A tryptophan on one helix of the damage-inducible protein DinB, from Bacteroidota, sits beside a loop bearing a leucine and a phenylalanine. This nonpolar patch, bordered by polar and charged residues, is the target site for an 81-residue helical minibinder. All structures and changes in binding described here are computed, not measured.

Target sequence: MNQRYIDYATYNIWANNRLINDLSKLDESKLTQEVVGSFPSIRSILLHIWNAEAGWLSRLQTNDWGVLKSDQFKGNSKELFTSWQATSEQFRKYVETTDLERKVNFEHKGEQFSIPAREIAQTVFNHGSYHRGQVVMCLRQLGVTEITQTDYIEWVREQARAKAKI

Starting binder: GNFMDQVSGEHLPLIREKAKEFGFERIFPEDPTLEEAKTNYLLFDVVVLALVTDGEITGEQASELLKKFREWLAAKAAALQ

Modelled complex:
Amino acid sequence: MNQRYIDYATYNIWANNRLINDLSKLDESKLTQEVVGSFPSIRSILLHIWNAEAGWLSRLQTNDWGVLKSDQFKGNSKELFTSWQATSEQFRKYVETTDLERKVNFEHKGEQFSIPAREIAQTVFNHGSYHRGQVVMCLRQLGVTEITQTDYIEWVREQARAKAKI
Amino acid sequence: GNFMDQVSGEHLPLIREKAKEFGFERIFPEDPTLEEAKTNYLLFDVVVLALVTDGEITGEQASELLKKFREWLAAKAAALQ
């Protein structure tokens, strides 16, 4: 049951880590530099991705609807990357150890929803892929040419290669 | 005494150890500005959820820790009026 979501959580970690590796090679100023798009900077996109992962994870693990406002985060890049990586690993552990058919109740724009936790996991990982694409566009806008791909199929190919070596 | 002792209670040693592991020691200085404390809350959240993940505290205990930190933030904001 959970294996599809464990694999997706593992892919999410892999994709985030490849992007973080590329981003960590850049001057800090490139992460905060103004870009054209839906977000004012690469850093703001990263905070948005992390906020979705952390906010949903906190709700899932603790039933606490506490206010997580990552846009108020003034930490340095190392703290941001560490926090984001830790959150993604914790999310995978949650997926590994929890009944994902558990219903999650939430409100959106005045409407009430009750959905299985597996759909929350799905949306968090899908949301990450959407916004990683925006980060790549911003990197190209800033003149970065060496950008590591994060395509799901490349992760699948790596898994297939590793399995073939048994 | 200080705010992190009050927020963390019996869990303070676990929180310190995990925070050190992540390099988040800055959450412990006694008199942060409101802006610093808002950032520190987000780092504290990562630390506390890691403790849940490790099985060191329950989700209910984590919720109480996060709530106490938010209450402290609210009190600090009110005192600045």
């Amino acid at each position: 049951m959970n294996q599809r979501y464990i694999d997706y959580a593992t892919y999410n970690i892999w994709a985030n880590n490849r992007l973080i590796n590329d981003l960590s090679k850049l001057d800090e100023s490139k992460l905060t530099q103004e870009v054209v798009g839906s977000f004012p900077s690469i850093r703001s996109i990263l905070l948005h991705i992390w906020n979705a992962e952390a906010g949903w994870l906190s709700r899932l693990q603790t039933n606490d609807w506490g206010v997580l406002k990552s846009d108020q985060f003034k930490g340095n890049s190392k703290e941001l990357f560490t926090s984001w990586q830790a959150t993604s690993e914790q999310f995978r552990k949650y997926v590994e150890t929890t009944d994902l058919e558990r219903k999650v109740n939430f409100e959106h724009k005045g409407e009430q929803f009750s959905i299985p936790a597996r759909e929350i996991a799905q949306t968090v990982f899908n949301h990450g892929s959407y916004h990683r694409g925006q980060v790549v566009m911003c990197l190209r806008q800033l003149g970065v040419t060496e950008i590591t791909q994060t395509d799901y199929i490349e992760w699948v190919r790596e898994q297939a290669r590793a399995k073939a070596k048994i | 005494g200080n705010f992190m002792d009050q927020v963390s209670g019996e869990h303070l040693p676990l929180i310190r150890e995990k925070a050190k592991e992540f390099g988040f020691e800055r959450i412990f200085p006694e008199d942060p500005t409101l802006e610093e404390a808002k950032t520190n809350y987000l780092l504290f959240d990562v630390v506390v959820l890691a403790l849940v993940t490790d099985g060191e505290i329950t989700g209910e205990q984590a919720s109480e820790l996060l709530k106490k930190f938010r209450e402290w933030l609210a009190a600090k904001a009110a005192a600045l009026q």

Each mutant is made from the current lead, the best binder so far, beginning with the starting design.

## Mutant 1: E35R+L49F+R70Q

On binder helix 4, E35 grazes target K74 and L49 rests against target S58. On helix 5, R70 forms a salt bridge with target D64 and touches G66. Predicted affinity is far lower than the current lead's.

No reliable bound arrangement emerges. Losing the salt bridge or crowding position 49 could be responsible, but the replacements cannot be judged separately.

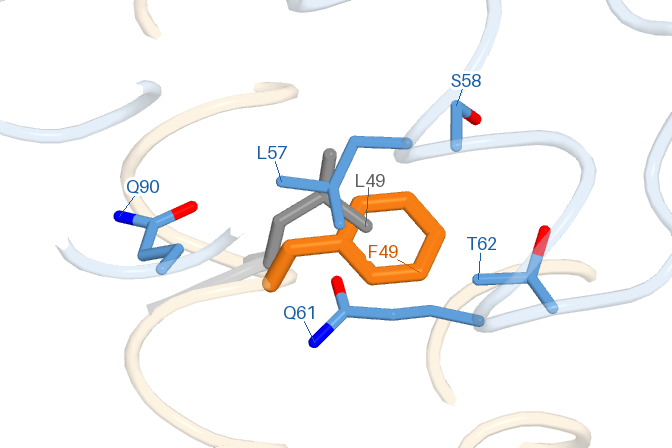
L49F overlaid on the earlier design's pose, with the old side chain gray, the new one orange, and target L57, S58, Q61, T62 and Q90 blue. These views use one predicted model apiece and draw its polar contacts as dashes; the text goes by what most predictions agree on, which may be fewer bonds.

## Mutant 2: R26M+K38N+D45K

Binder R26, on helix 3, makes a salt bridge with target E79. On helix 4, K38 touches target Q72, and D45 brushes target S58 and L68. This mutant is predicted to perform far worse than the current lead.

M26 has no lasting contact, N38 still meets target Q72, and K45 skims target A54, S58 and G66. The lost charge pair is a plausible cause, as is the charge reversal at 45.

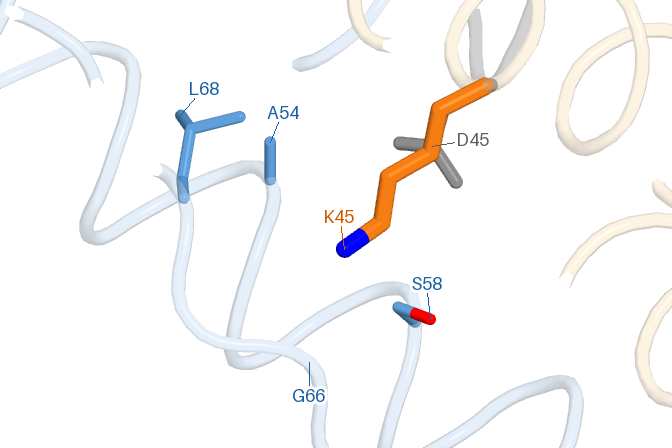
D45K beside target A54, S58, G66 and L68.

## Mutant 3: F24L+R26L+Y41L

On binder helix 3, F24 lies against target E79, T82 and S83, while R26 pairs with E79. Y41, on helix 4, just reaches target V67. Modelled binding is sharply reduced.

The binder cannot be placed with confidence. Removing two aromatic rings and a salt bridge together may leave too little to hold it in position.

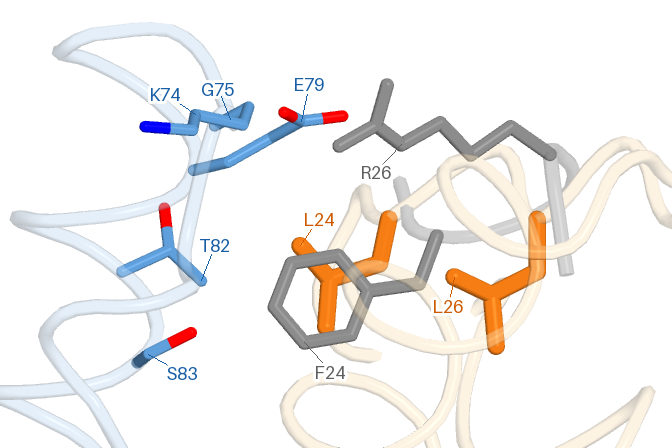
F24L+R26L overlaid on the earlier design's pose, near target E79, T82 and S83.

## Mutant 4: P29K

P29 lies in a binder loop with no persistent target contact. In the model, its replacement appears to leave binding about the same.

K29 makes no steady contact either, which probably explains the tolerance, although binder K38 slips off target Q72. The starting design remains the current lead.

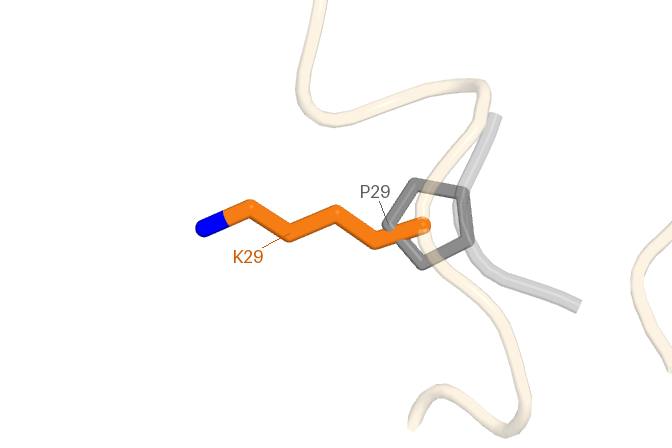
P29K, with no target residue near enough to draw.

## Mutant 5: G1Q+L42F+S63K

The binder's terminal G1 has no stable contact. L42, on helix 4, meets target L68, K69 and F73, and S63, on helix 5, touches target D64. The prediction suggests little change in affinity.

F42 additionally reaches target W50, S70 and Q72, while K63 stays against D64 and Q1 remains free. The wider contact brings no net benefit in this combination, which is set aside.

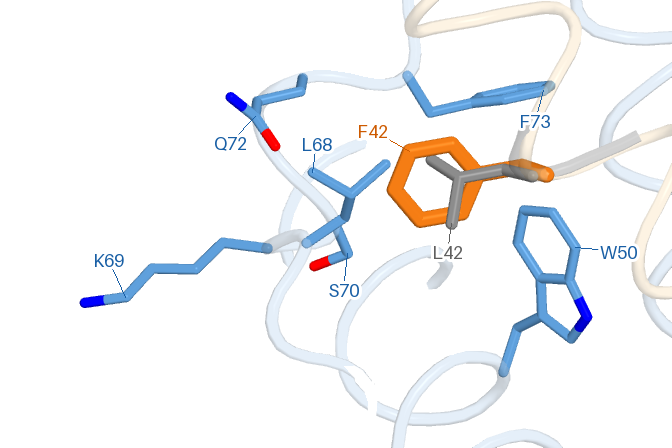
L42F among target W50, L68, K69, S70, Q72 and F73.

## Mutant 6: L42F

Here only binder L42 changes, where it faces target L68, K69 and F73. The replacement yields a binder predicted to be tighter.

The ring contacts target W50, L68, S70, Q72 and F73. Binder A62 and L66 also settle against target T62 and D64, respectively. A larger, flat side chain probably fills the space by the target's aromatic rings better, and G1Q, S63K or both apparently masked this benefit before. L42F is carried forward in the current lead.

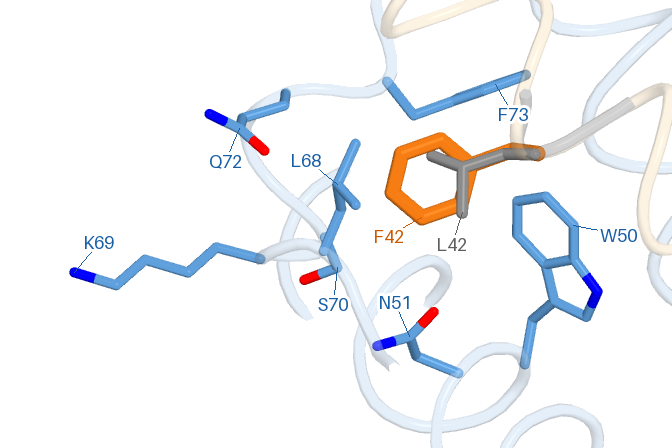
L42F with target W50, N51, L68, K69, S70, Q72 and F73.

## Mutant 7: F22A

F22, on binder helix 2, covers target T82 and A86. Computed affinity is much lower than that of the current lead.

A22 only grazes target T82, and binder F24 loses touch with target E79. A methyl group seems too small to span the gap to this target helix, leaving exposed the surface that the ring buried.

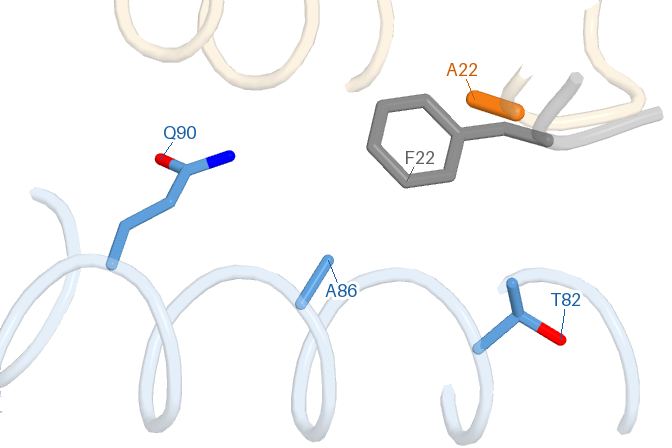
F22A opposite target T82, A86 and Q90.

## Mutant 8: Y41E

In the current lead, binder Y41 leans on target L68. The mutant is expected to perform far worse.

E41 finds no steady partner. Binder E35 leaves target K74, while binder K38 and T39 lose their packing and backbone hydrogen bond, respectively, with target Q72. A charged carboxylate is a poor match for leucine, and the mismatch may loosen this stretch of helix 4.

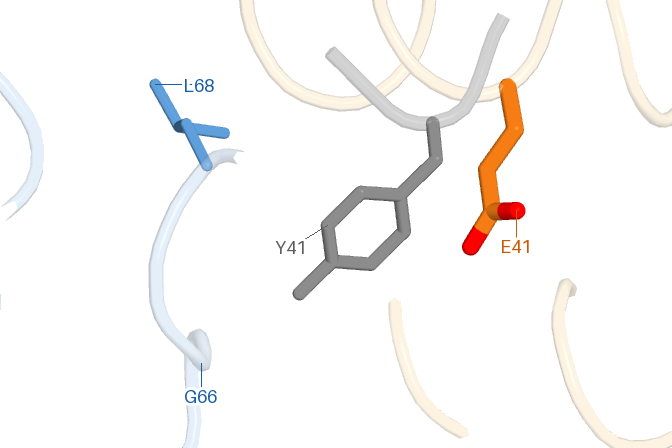
Y41E near target G66 and L68.

## Mutant 9: F42Y+L43S+L49V

Along binder helix 4, F42 occupies the patch around target W50, L43 touches target F73 and E79, and L49 meets target L57 and S58. Predicted binding is greatly reduced.

Y42 hydrogen-bonds to the backbone of target L68, K69 and S70, and V49 keeps its neighbours and adds Q61. However, S43 loses contact, and binder F22, F24 and V46 each shed some packing. New polar bonds must repay the cost of displacing water, so they may fail to offset these losses.

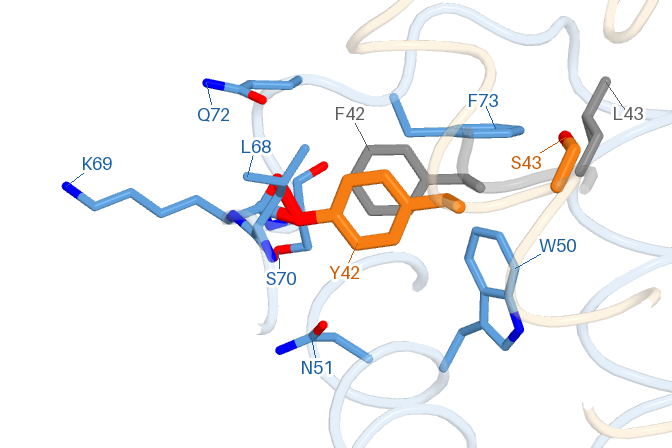
F42Y+L43S beside target W50, L68, K69, S70 and F73.

## Mutant 10: L49N+T53F+R70Y

Binder L49 rests on target L57 and S58. T53, a turn along helix 4, hydrogen-bonds to target Q61 and touches Q90 and K93. Binder R70 pairs with target D64 and contacts G66 and L68. As modelled, the replacements appear to impair binding severely.

No dependable complex is obtained. The side chains that supplied a hydrogen bond, a salt bridge and a nonpolar contact are all gone, and any could matter.

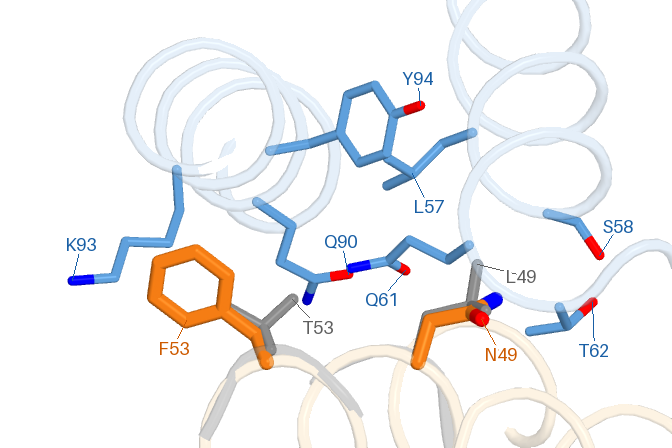
L49N+T53F overlaid on the earlier design's pose, near target L57, S58, Q61, Q90 and K93.

## Mutant 11: K38H+L43Y+A62Q

Binder K38 touches target L68 and Q72, L43 meets target F73 and E79, and A62, on helix 5, sits against target T62. The prediction flags a large affinity loss.

The binder's placement is too uncertain to read contacts from. Extra bulk at 43 or 62 might hold the surfaces apart.

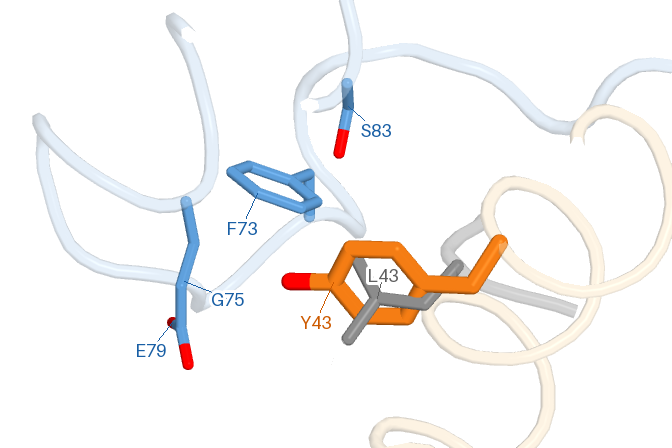
L43Y with target F73, G75, E79 and S83.

## Mutant 12: L43H

Binder L43, lying against target F73 and E79, is now replaced alone. This yields a binder predicted to be looser.

H43 retains target F73 and hydrogen-bonds to S83, but leaves E79. Nearby, binder F22 shifts from target T82 to Q90, and binder F24 loses target E79. Together with the serine and tyrosine mutants, this suggests that leucine's nonpolar shape suits the position better than a hydrogen-bonding group.

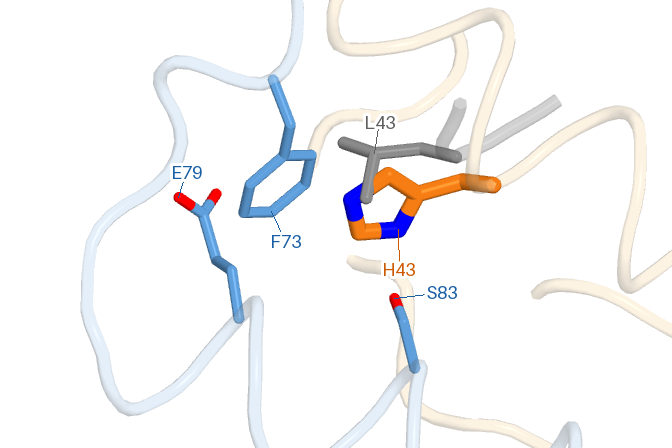
L43H beside target F73, E79 and S83.

## Mutant 13: F42L+L66F+E71Q

Binder F42 contacts target W50, L68, S70, Q72 and F73. On helix 5, L66 touches target D64, and E71 has no regular partner. Predicted affinity falls far below the current lead's.

L42 keeps only target S70 and F73, while F66 reaches target D64 and G66. Undoing L42F probably contributes, though the other replacements may share responsibility.

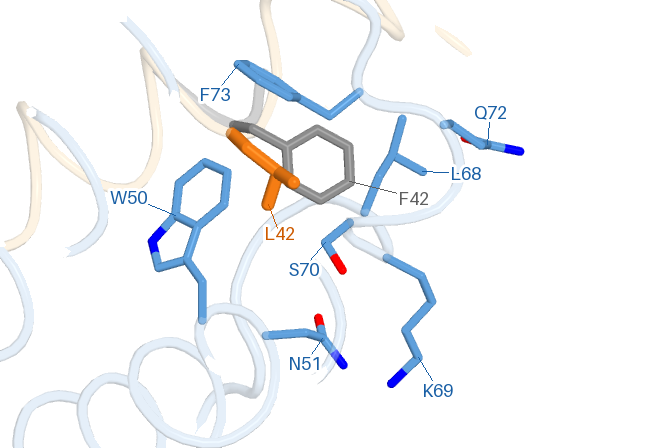
F42L among target W50, L68, S70, Q72 and F73.

## Mutant 14: P29K+D45V+L66F

Binder P29 has no steady contact, D45 skims target A54 and S58, and L66 rests on target D64. Modelled binding is improved.

K29 stays free, V45 brushes target G66 and V67, and F66 spans target D64 and G66. Binder Y41 gains a hydrogen bond to the target G66 backbone, and binder K38 gains one to target Q72, although some other contacts lapse. Removing a poorly paired charge and adding a ring may seat the target loop better, but no replacement earns sole credit. All three enter the current lead.

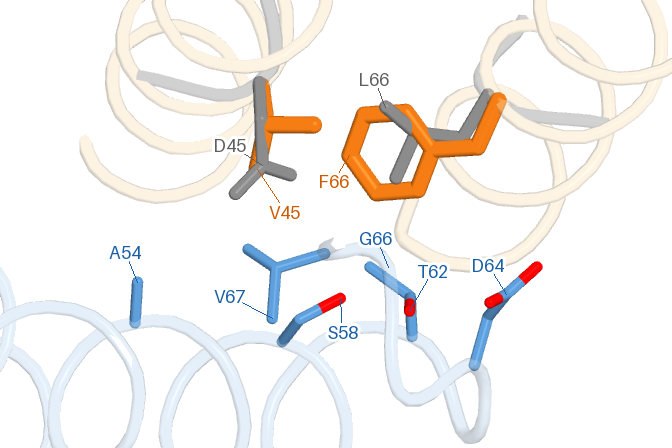
D45V+L66F near target A54, S58, T62, D64, G66 and V67.

## Mutant 15: R26K

Binder R26 forms the salt bridge to target E79. In the model, lysine appears to leave binding essentially unaffected.

K26 preserves the bridge, and both it and binder F24 lie against target E79. Either positive side chain seems adequate, and the current lead keeps arginine.

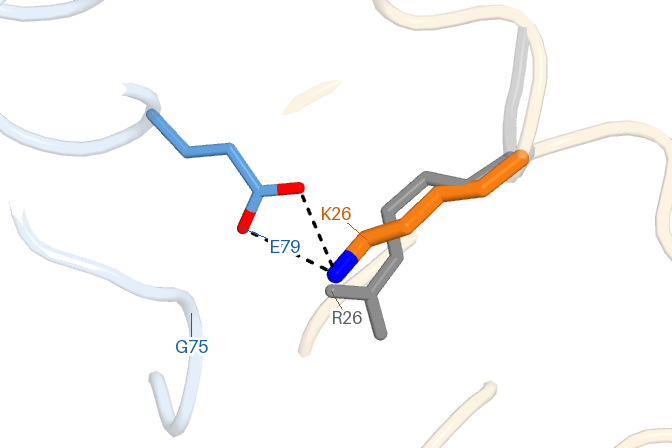
R26K beside target G75 and E79.

## What this target wants

The best design is mutant 14, carrying P29K+L42F+D45V+L66F relative to the start. It is predicted to bind far better than the starting design, with a confidently modelled interface.

Final binder: GNFMDQVSGEHLPLIREKAKEFGFERIFKEDPTLEEAKTNYFLFVVVVLALVTDGEITGEQASELFKKFREWLAAKAAALQ

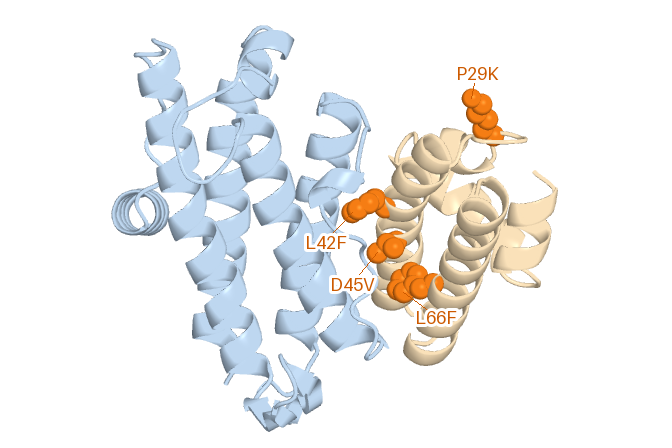
The final complex, with the target pale blue, the binder pale orange, and the side chains of P29K+L42F+D45V+L66F as orange spheres.

The predictions favor a nonpolar centre on binder helix 4: phenylalanine at 42 against target W50, L68 and F73, leucine at 43, and tyrosine at 41 along the target loop. Binder V46 and L49 extend this face, while F22 supplies a large side chain over target T82 and A86, with binder F24 alongside.

At the rim, the favored designs keep arginine or lysine at 26 for target E79, R70 for target D64, and T53 for target Q61, though the last two are never changed alone. Valine at 45 and phenylalanine at 66 are supported only in combination, together with a lysine at 29 that is neutral by itself.

The predictions argue against trimming binder position 22 to alanine, placing an acid at 41, returning to leucine at 42, or making 43 polar. Added hydrogen bonds are not expected to help when they come at the expense of the central packing.